Scientist: What surface does the nanobody cover on our target, a WYL domain-containing protein from Brevibacillus?

The target sequence: MKRQLQRAIQQHQYIRIIYLGSDGRTTQRTLRPIEISDDRLKAYCLTRKAPRVFVIDNILAVQSVANRHAV

The starting nanobody: EVQLVESGGGLVQPGGSLTLSCAASGFISNLLFMAWYRQAPGKKRELVAGVLSDGSTKYMDSVKGRFTISRDNAKNSVYLQMNSLRAEDTAVYYCAAIRASPSGNLEFYWGQGTLVTVSS

Modelled complex:
């Protein structure tokens, strides 16, 4: 998990994640990952157009965006 | 498409055990996450246990120490061993999988569910 996130940061890729919320529900998010610190991922959420912090242990799946036209 | 078929549900007394099985078929390459969710009447569907692509496991707090998830990649199957069952474990249990599509989308797939009833 961390290595895939680090690679996406270094390569300026967008990612899609499945994230486990505190209520036990899961959501899909599209992110620009910025930085990993203390088992947390700082990212810009493209849907909300705002920065957010994600607990890496609650990321259930990650996929890099196959097409990077925006970079 | 991914098809998920659950089995192993049933009626059991409190303190009893059940094993749930789920087999995946179809386009099963790149299954990044396989899991069991449950839904009790009047409640939301919630994650019970899951196996991530790196083999790590995740459990909801109320089942830790009682439930064990395992994954057999050769059979494309996931199993949930449920021990020390309680009345609050009564729910329809759904197998779930997340697939990475060739286009890079994350796709959720669900089975039809198997009922677990814990009652004296």
């Amino acid at each position: 998990m961390k290595r895939q996130l680090q690679r996406a940061i270094q390569q300026h890729q967008y990612i899609r994640i499945i994230y486990l919320g505190s209520d036990g529900r899961t959501t899909q998010r599209t992110l620009r990952p910025i930085e990993i610190s203390d088992d947390r991922l700082k990212a810009y959420c493209l849907t909300r157009k705002a920065p957010r912090v994600f607990v890496i242990d609650n990321i259930l799946a990650v996929q890099s965006v196959a097409n990077r036209h925006a970079v | 498409e991914v098809q998920l078929v659950e089995s192993g549900g049933g009626l059991v007394q409190p303190g009893g055990s059940l094993t749930l099985s789920c087999a995946a078929s179809g386009f099963i390459s790149n299954l990044l996450f396989m899991a069991w969710y449950r839904q009790a009447p009047g409640k939301k569907r919630e994650l019970v246990a899951g196996v991530l692509s790196d083999g790590s496991t995740k459990y909801m707090d109320s089942v830790k120490g009682r439930f064990t998830i395992s994954r057999d990649n050769a059979k494309n199957s996931v199993y949930l061993q449920m021990n020390s069952l309680r009345a609050e474990d009564t729910a329809v249990y759904y197998c779930a999988a997340i697939r990475a599509s060739p286009s890079g989308n994350l796709e959720f797939y669900w089975g039809q569910g198997t009922l677990v009833t814990v009652s004296s």

Colleague: Mostly β-strands, where the target's hydrophobic Ile18, Leu20, Leu60 and Ala61 lie among polar residues such as Arg16, Asp57 and Gln63. Numbering is sequential along each chain, not by an antibody scheme. All structures and outcomes here come from computation rather than measurement.

Scientist: The first step changes the binder's Asn105 to Thr and Phe108 to Leu, in CDR3. Asn105 hydrogen-bonds to target Arg16, and Phe108 rests against target Ile18. What happens?

Colleague: The ranking hardly moves, so the starting design remains the current lead. Neither new residue keeps a steady contact, which suggests those interactions are dispensable here.

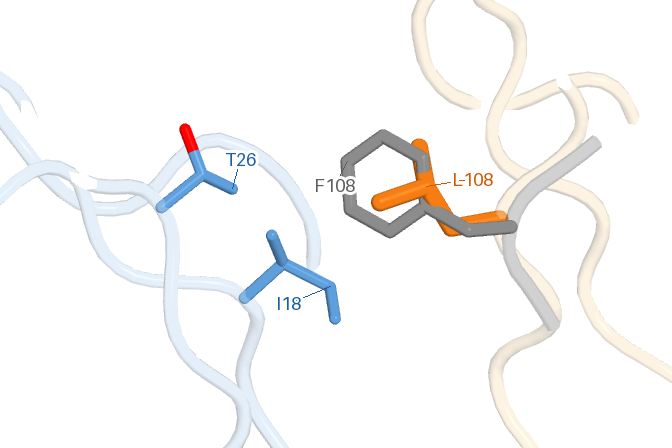
Phe108 to Leu, with the old side chain gray, the new one orange, and target Ile18 and Thr26 blue. Only one of the repeated predictions is pictured each time, with dashes for its possible hydrogen bonds; the description keeps to bonds found in a majority of the models.

Scientist: Next come Lys58 to Glu in CDR2 and Pro102 to Leu in CDR3. The lysine hydrogen-bonds to the backbone of target Asp57, while the proline has no stable partner.

Colleague: That is a far poorer predicted binder, and it is dropped. It cannot be placed reliably on the target. Glutamate may repel Asp57, but the mutations are not tested separately.

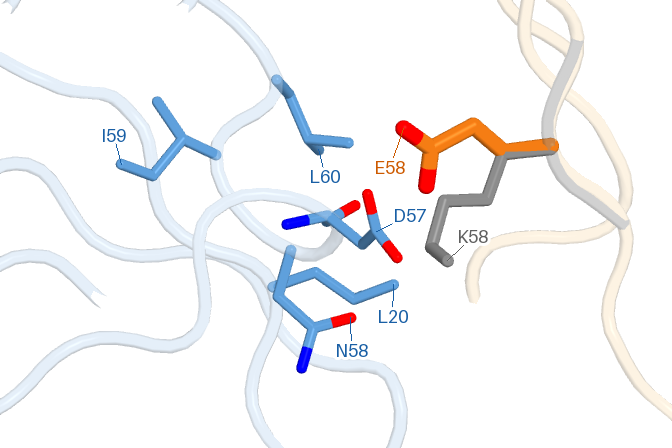
Lys58 to Glu, laid onto the earlier pose, near target Leu20, Asp57 and Leu60.

Scientist: What about Leu52 to Ile in CDR2, with Ala100 to Tyr in CDR3? Leu52 leans on target Leu60, and Ala100 grazes target Gln63.

Colleague: The pair ranks lower and is set aside. Its binding geometry is uncertain, so crowding by tyrosine or a poor fit of the β-branched isoleucine is only a guess.

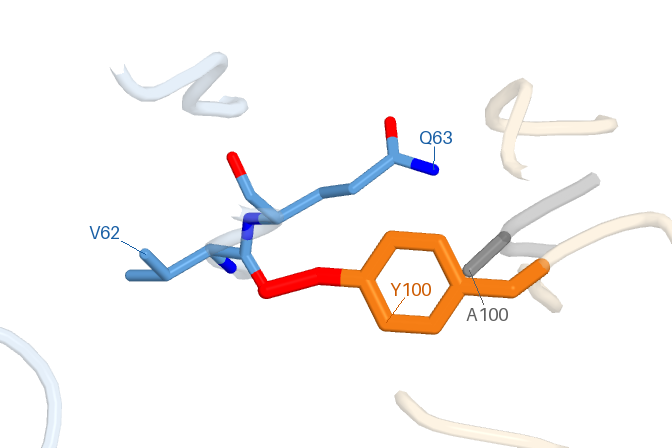
Ala100 to Tyr beside target Val62 and Gln63.

Scientist: And Phe33 to Trp in CDR1, with Asp54 to Ile in CDR2? Phe33 sits against target Leu60, and Asp54 just reaches target Met1.

Colleague: Together they are predicted to weaken binding greatly, so neither stays. No dependable arrangement emerges. Tryptophan may be too bulky, though losing the aspartate could also matter.

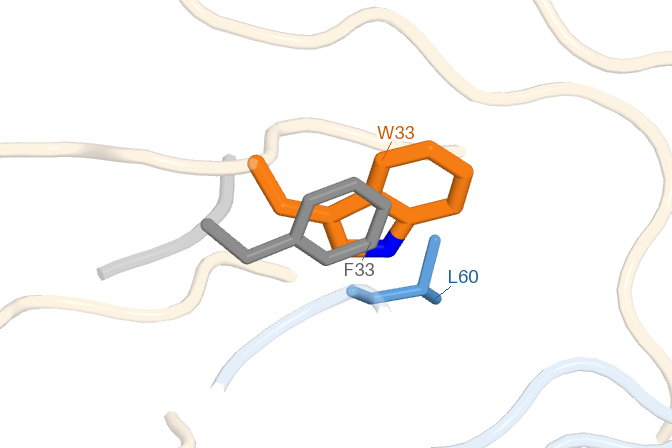
Phe33 to Trp beside target Leu60.

Scientist: Suppose the only mutation is Phe33 to Leu, at that same contact with target Leu60.

Colleague: Predicted affinity is far higher, making this the current lead. Leu33 still meets Leu60. In CDR3, Leu106 gains contact with target Gln28, while it and Ile98 lose their packing against target Ala61. The smaller side chain may let the nanobody settle differently.

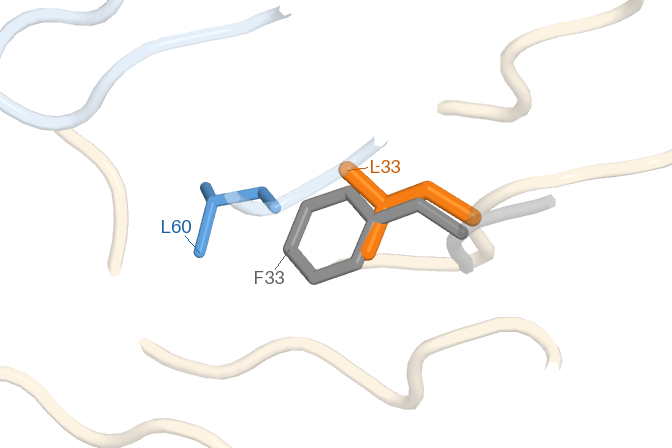
Phe33 to Leu beside target Leu60.

Scientist: Then Lys58 to Gln. In the current lead, this lysine lies across target Leu20 and Leu60 and hydrogen-bonds to target Asn58.

Colleague: That is expected to hurt, so lysine stays. Glutamine touches both leucines but bonds to the backbone of target Asp57 instead. With packing preserved, the likely loss is the positive charge near that aspartate.

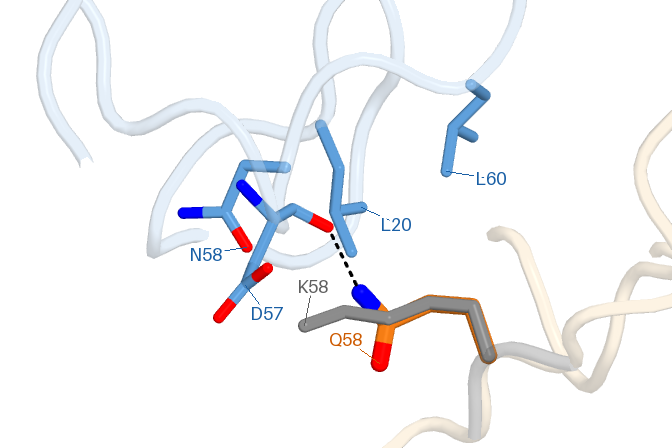
Lys58 to Gln among target Leu20, Asp57, Asn58 and Leu60.

Scientist: How does Leu106 to Glu fare? This CDR3 leucine contacts target Arg16, Ile17, Ile18, Gln28 and Gln63, with a backbone hydrogen bond to Gln28.

Colleague: It ranks far lower and is discarded. The prediction finds no convincing placement. Leucine probably fills a partly nonpolar site where a carboxylate would pay heavily for shedding water.

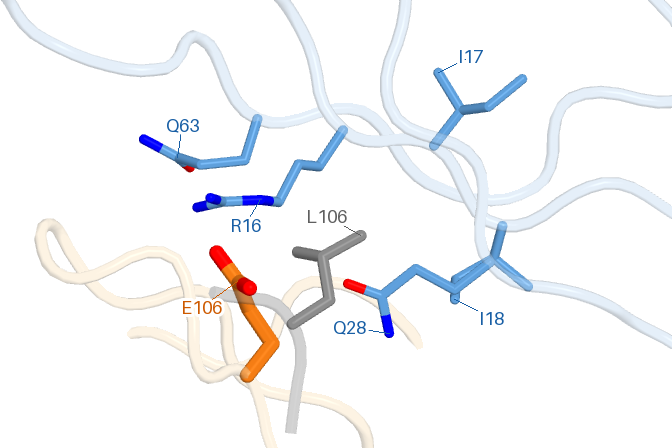
Leu106 to Glu, laid onto the earlier pose, near target Arg16, Ile18 and Gln28.

Scientist: The next step pairs Leu52 to Lys with Ala100 to Gly. Leu52 touches target Leu60, and Ala100 now rests on target Gln63.

Colleague: This is a better predicted binder and becomes the current lead. Lys52 retains the Leu60 contact and hydrogen-bonds to the backbones of target Asp57 and Ile59. Gly100 only brushes Gln63, but the binder's Asn30 and Ser101 gain hydrogen bonds to it. Binder Leu106 loses its Gln63 contact and its bond to target Gln28. Lysine's greasy stem and polar tip may suit this spot, or glycine may free the loop, or both.

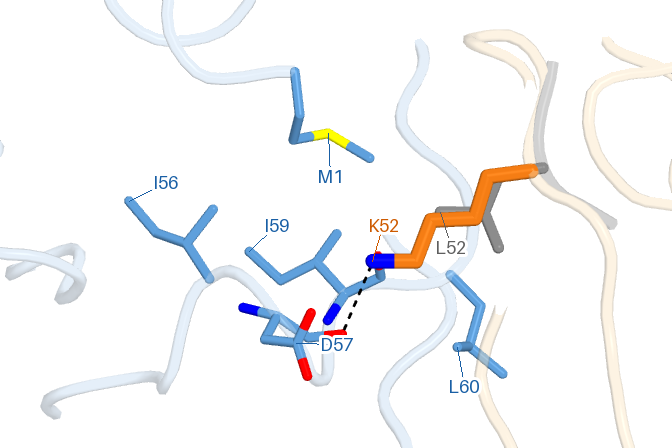
Leu52 to Lys near target Asp57, Ile59 and Leu60.

Scientist: What of Ile28 to Thr, at a CDR1 position with no lasting target contact?

Colleague: Predicted affinity is essentially unchanged, and isoleucine stays. Threonine does not engage the target either, presumably lying too far away.

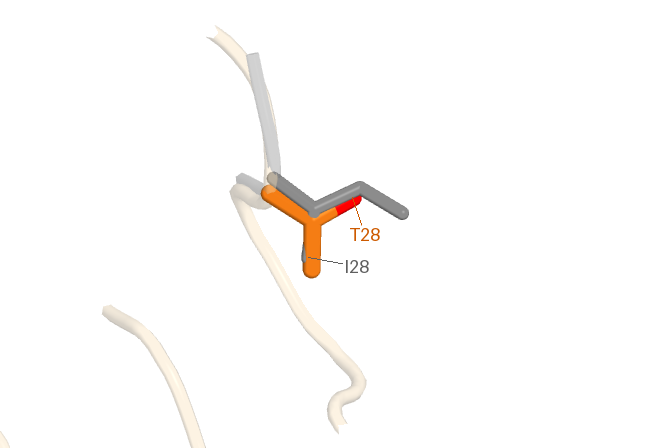
Ile28 to Thr, with no target residue close enough to draw.

Scientist: Now Ile98 to Val and Pro102 to Ser, both in CDR3. Ile98 currently contacts target Ile18 and Ala61, and Pro102 skims target Ala66.

Colleague: They are predicted to strengthen binding, and both enter the current lead. Val98 keeps only Ile18, Ser102 has no steady partner, and binder Leu32 loses its packing against Ala61. The contacts do not explain the gain.

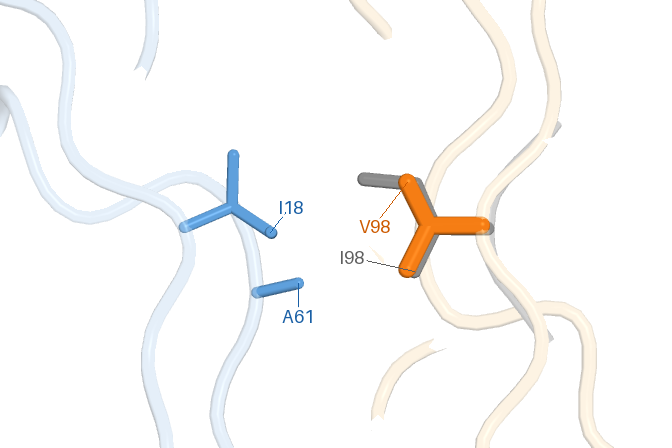
Ile98 to Val beside target Ile18 and Ala61.

Scientist: That leaves Leu32, in CDR1, lightly touching target Leu60 through Gln63. What does Leu32 to Ile do?

Colleague: It lowers predicted affinity, so leucine is retained. Ile32 actually sits more firmly against target Ala61 and Gln63. Perhaps branching near the backbone strains the loop, but the contacts give no clear reason.

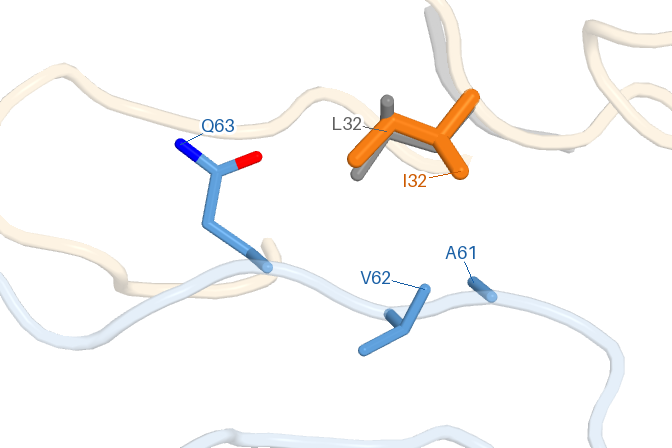
Leu32 to Ile near target Ala61, Val62 and Gln63.

Scientist: And Leu32 to Glu at that light contact, together with Lys52 to Leu? The lysine bonds to the target backbone at Asp57 and Ile59 and touches Leu60.

Colleague: The variant ranks lower and is not kept. Glu32 still only grazes the target, while Leu52 keeps Leu60 but cannot make the hydrogen bonds. Also lost are binder Lys58's salt bridge to target Asp57, binder Asn30's bond to target Gln63, and binder Leu47's contact with Leu60. A weakened polar network is a plausible cause, though Glu32 may contribute.

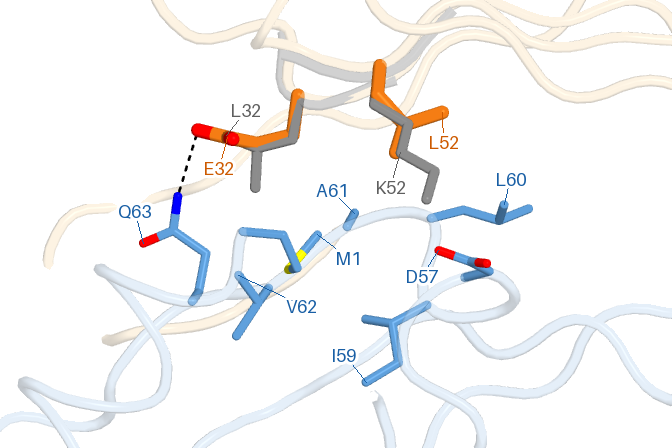
Lys52 to Leu and Leu32 to Glu near target Asp57, Ile59, Leu60 and Gln63.

Scientist: How about Ser101 to Asp? This CDR3 serine hydrogen-bonds through its backbone to target Gln63.

Colleague: It ranks about level with the current lead, which stands. Asp101 keeps the bond, as a backbone interaction allows. Binder Leu32 gains packing against Gln63, and binder Ser103 a backbone bond to target Ala66, without evident benefit.

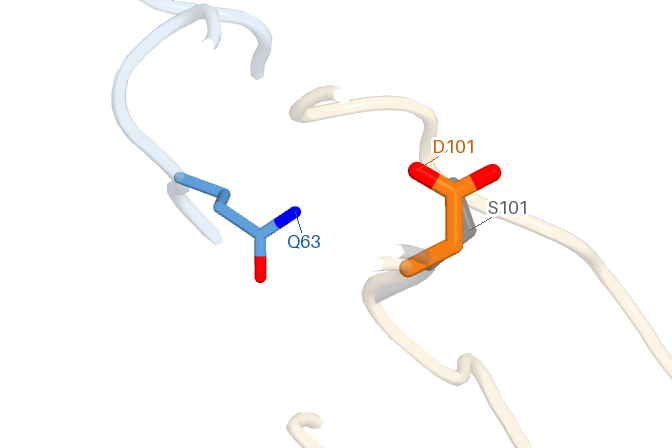
Ser101 to Asp beside target Gln63.

Scientist: Next are Leu33 to His and Gly104 to Lys. Leu33 lies against target Leu60, and Gly104, in CDR3, makes a backbone hydrogen bond to target Arg16.

Colleague: Predicted affinity is much lower, and both are dropped. His33 still touches Leu60, and the Lys104 backbone bonds to Arg16 and target Gln63. Binder Leu106 gains contact with Gln63 as binder Asn30 loses its bond there. Histidine may be too polar for Leu60, or lysine unwelcome beside the positive Arg16.

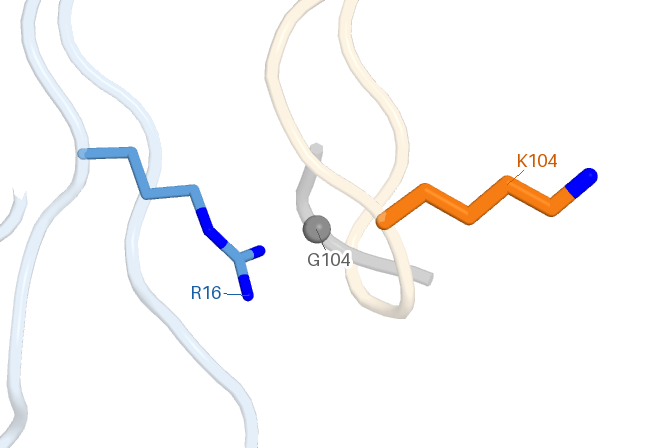
Gly104 to Lys near target Arg16, with the old binder laid onto the new pose.

Scientist: What follows from Val98 to Tyr with Ser101 to Thr? Val98 contacts target Ile18, and Ser101 has that backbone bond to target Gln63.

Colleague: A poorer predicted binder, so the current lead holds. Both contacts survive and binder Leu106 reaches Gln63, but binder Phe108 loses Ile18 and binder Asn30 loses Gln63. The large tyrosine may displace its neighbours, although threonine's share is unknown.

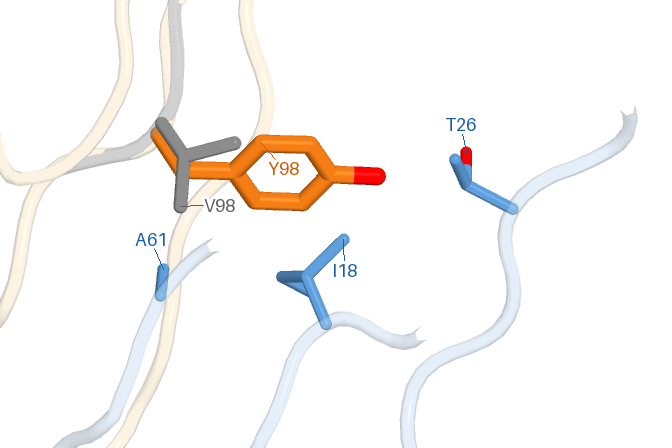
Val98 to Tyr near target Ile18, Thr26 and Ala61.

Scientist: Consider Ser53 to Ala in CDR2 and Ser102 to Pro in CDR3. Neither serine consistently touches the target.

Colleague: The pair is expected to make little difference, and the serines stay. Ala53 finds no partner, and Pro102 merely brushes target Gln63 and Ala66. Tolerance of the restored proline hints that Val98 mattered more in the earlier gain, without isolating it.

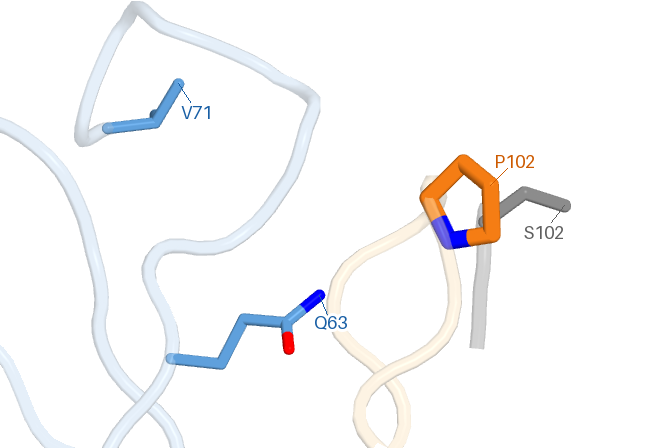
Ser102 to Pro near target Gln63 and Val71.

Scientist: And Leu106 to Glu in this newer background? The leucine contacts target Arg16, Ile17, Ile18 and Gln28, and its backbone again bonds to Gln28.

Colleague: Once more it is predicted to weaken binding sharply, and leucine stays. Glu106 retains only Arg16, and binder Asn30 loses its bond to target Gln63. A nearby opposite charge apparently cannot replace leucine's nonpolar fit.

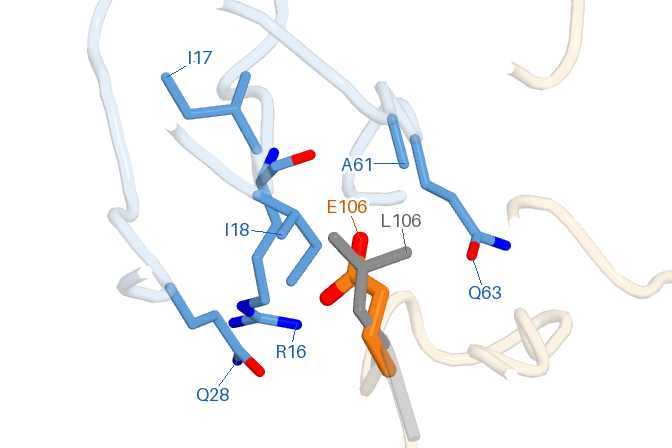
Leu106 to Glu among target Arg16, Ile17, Ile18 and Gln28.

Scientist: Which design comes out best overall?

Colleague: The one carrying Phe33 to Leu, Leu52 to Lys, Ile98 to Val, Ala100 to Gly and Pro102 to Ser. It ranks far higher than the start, and its interface is confidently predicted.

Its sequence: EVQLVESGGGLVQPGGSLTLSCAASGFISNLLLMAWYRQAPGKKRELVAGVKSDGSTKYMDSVKGRFTISRDNAKNSVYLQMNSLRAEDTAVYYCAAVRGSSSGNLEFYWGQGTLVTVSS

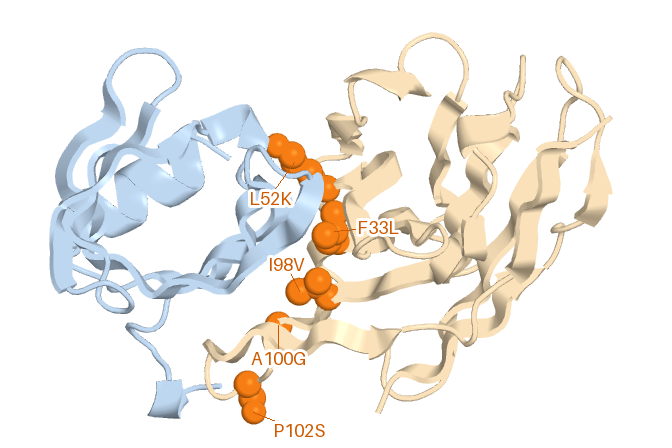
The final complex, with the target pale blue, the binder pale orange, and side chains that differ from the start as orange spheres.

Scientist: So what does this target want from a binder?

Colleague: The predictions favor modest aliphatic side chains over its hydrophobic strands: the binder's Leu33 against target Leu60, and its Leu106 and probably Val98 against target Ile18. They favor lysine at binder position 58, and probably 52, with the stems covering Leu60 and the charged tips reaching target Asp57 or the nearby backbone.

Around that core, binder Asn30 and the CDR3 backbone supply hydrogen bonds to the target's polar rim at Gln63 and Arg16. Framework Tyr37 and Leu47 cover target Thr26 and Leu20, though no step tests them.

The clearest things to avoid are glutamate at binder position 106, losing the positive charge at 58, and isoleucine at 32. Aromatic rings at 33, 98 and 100 also look unfavorable, though apart from Phe33 that evidence comes from paired mutations.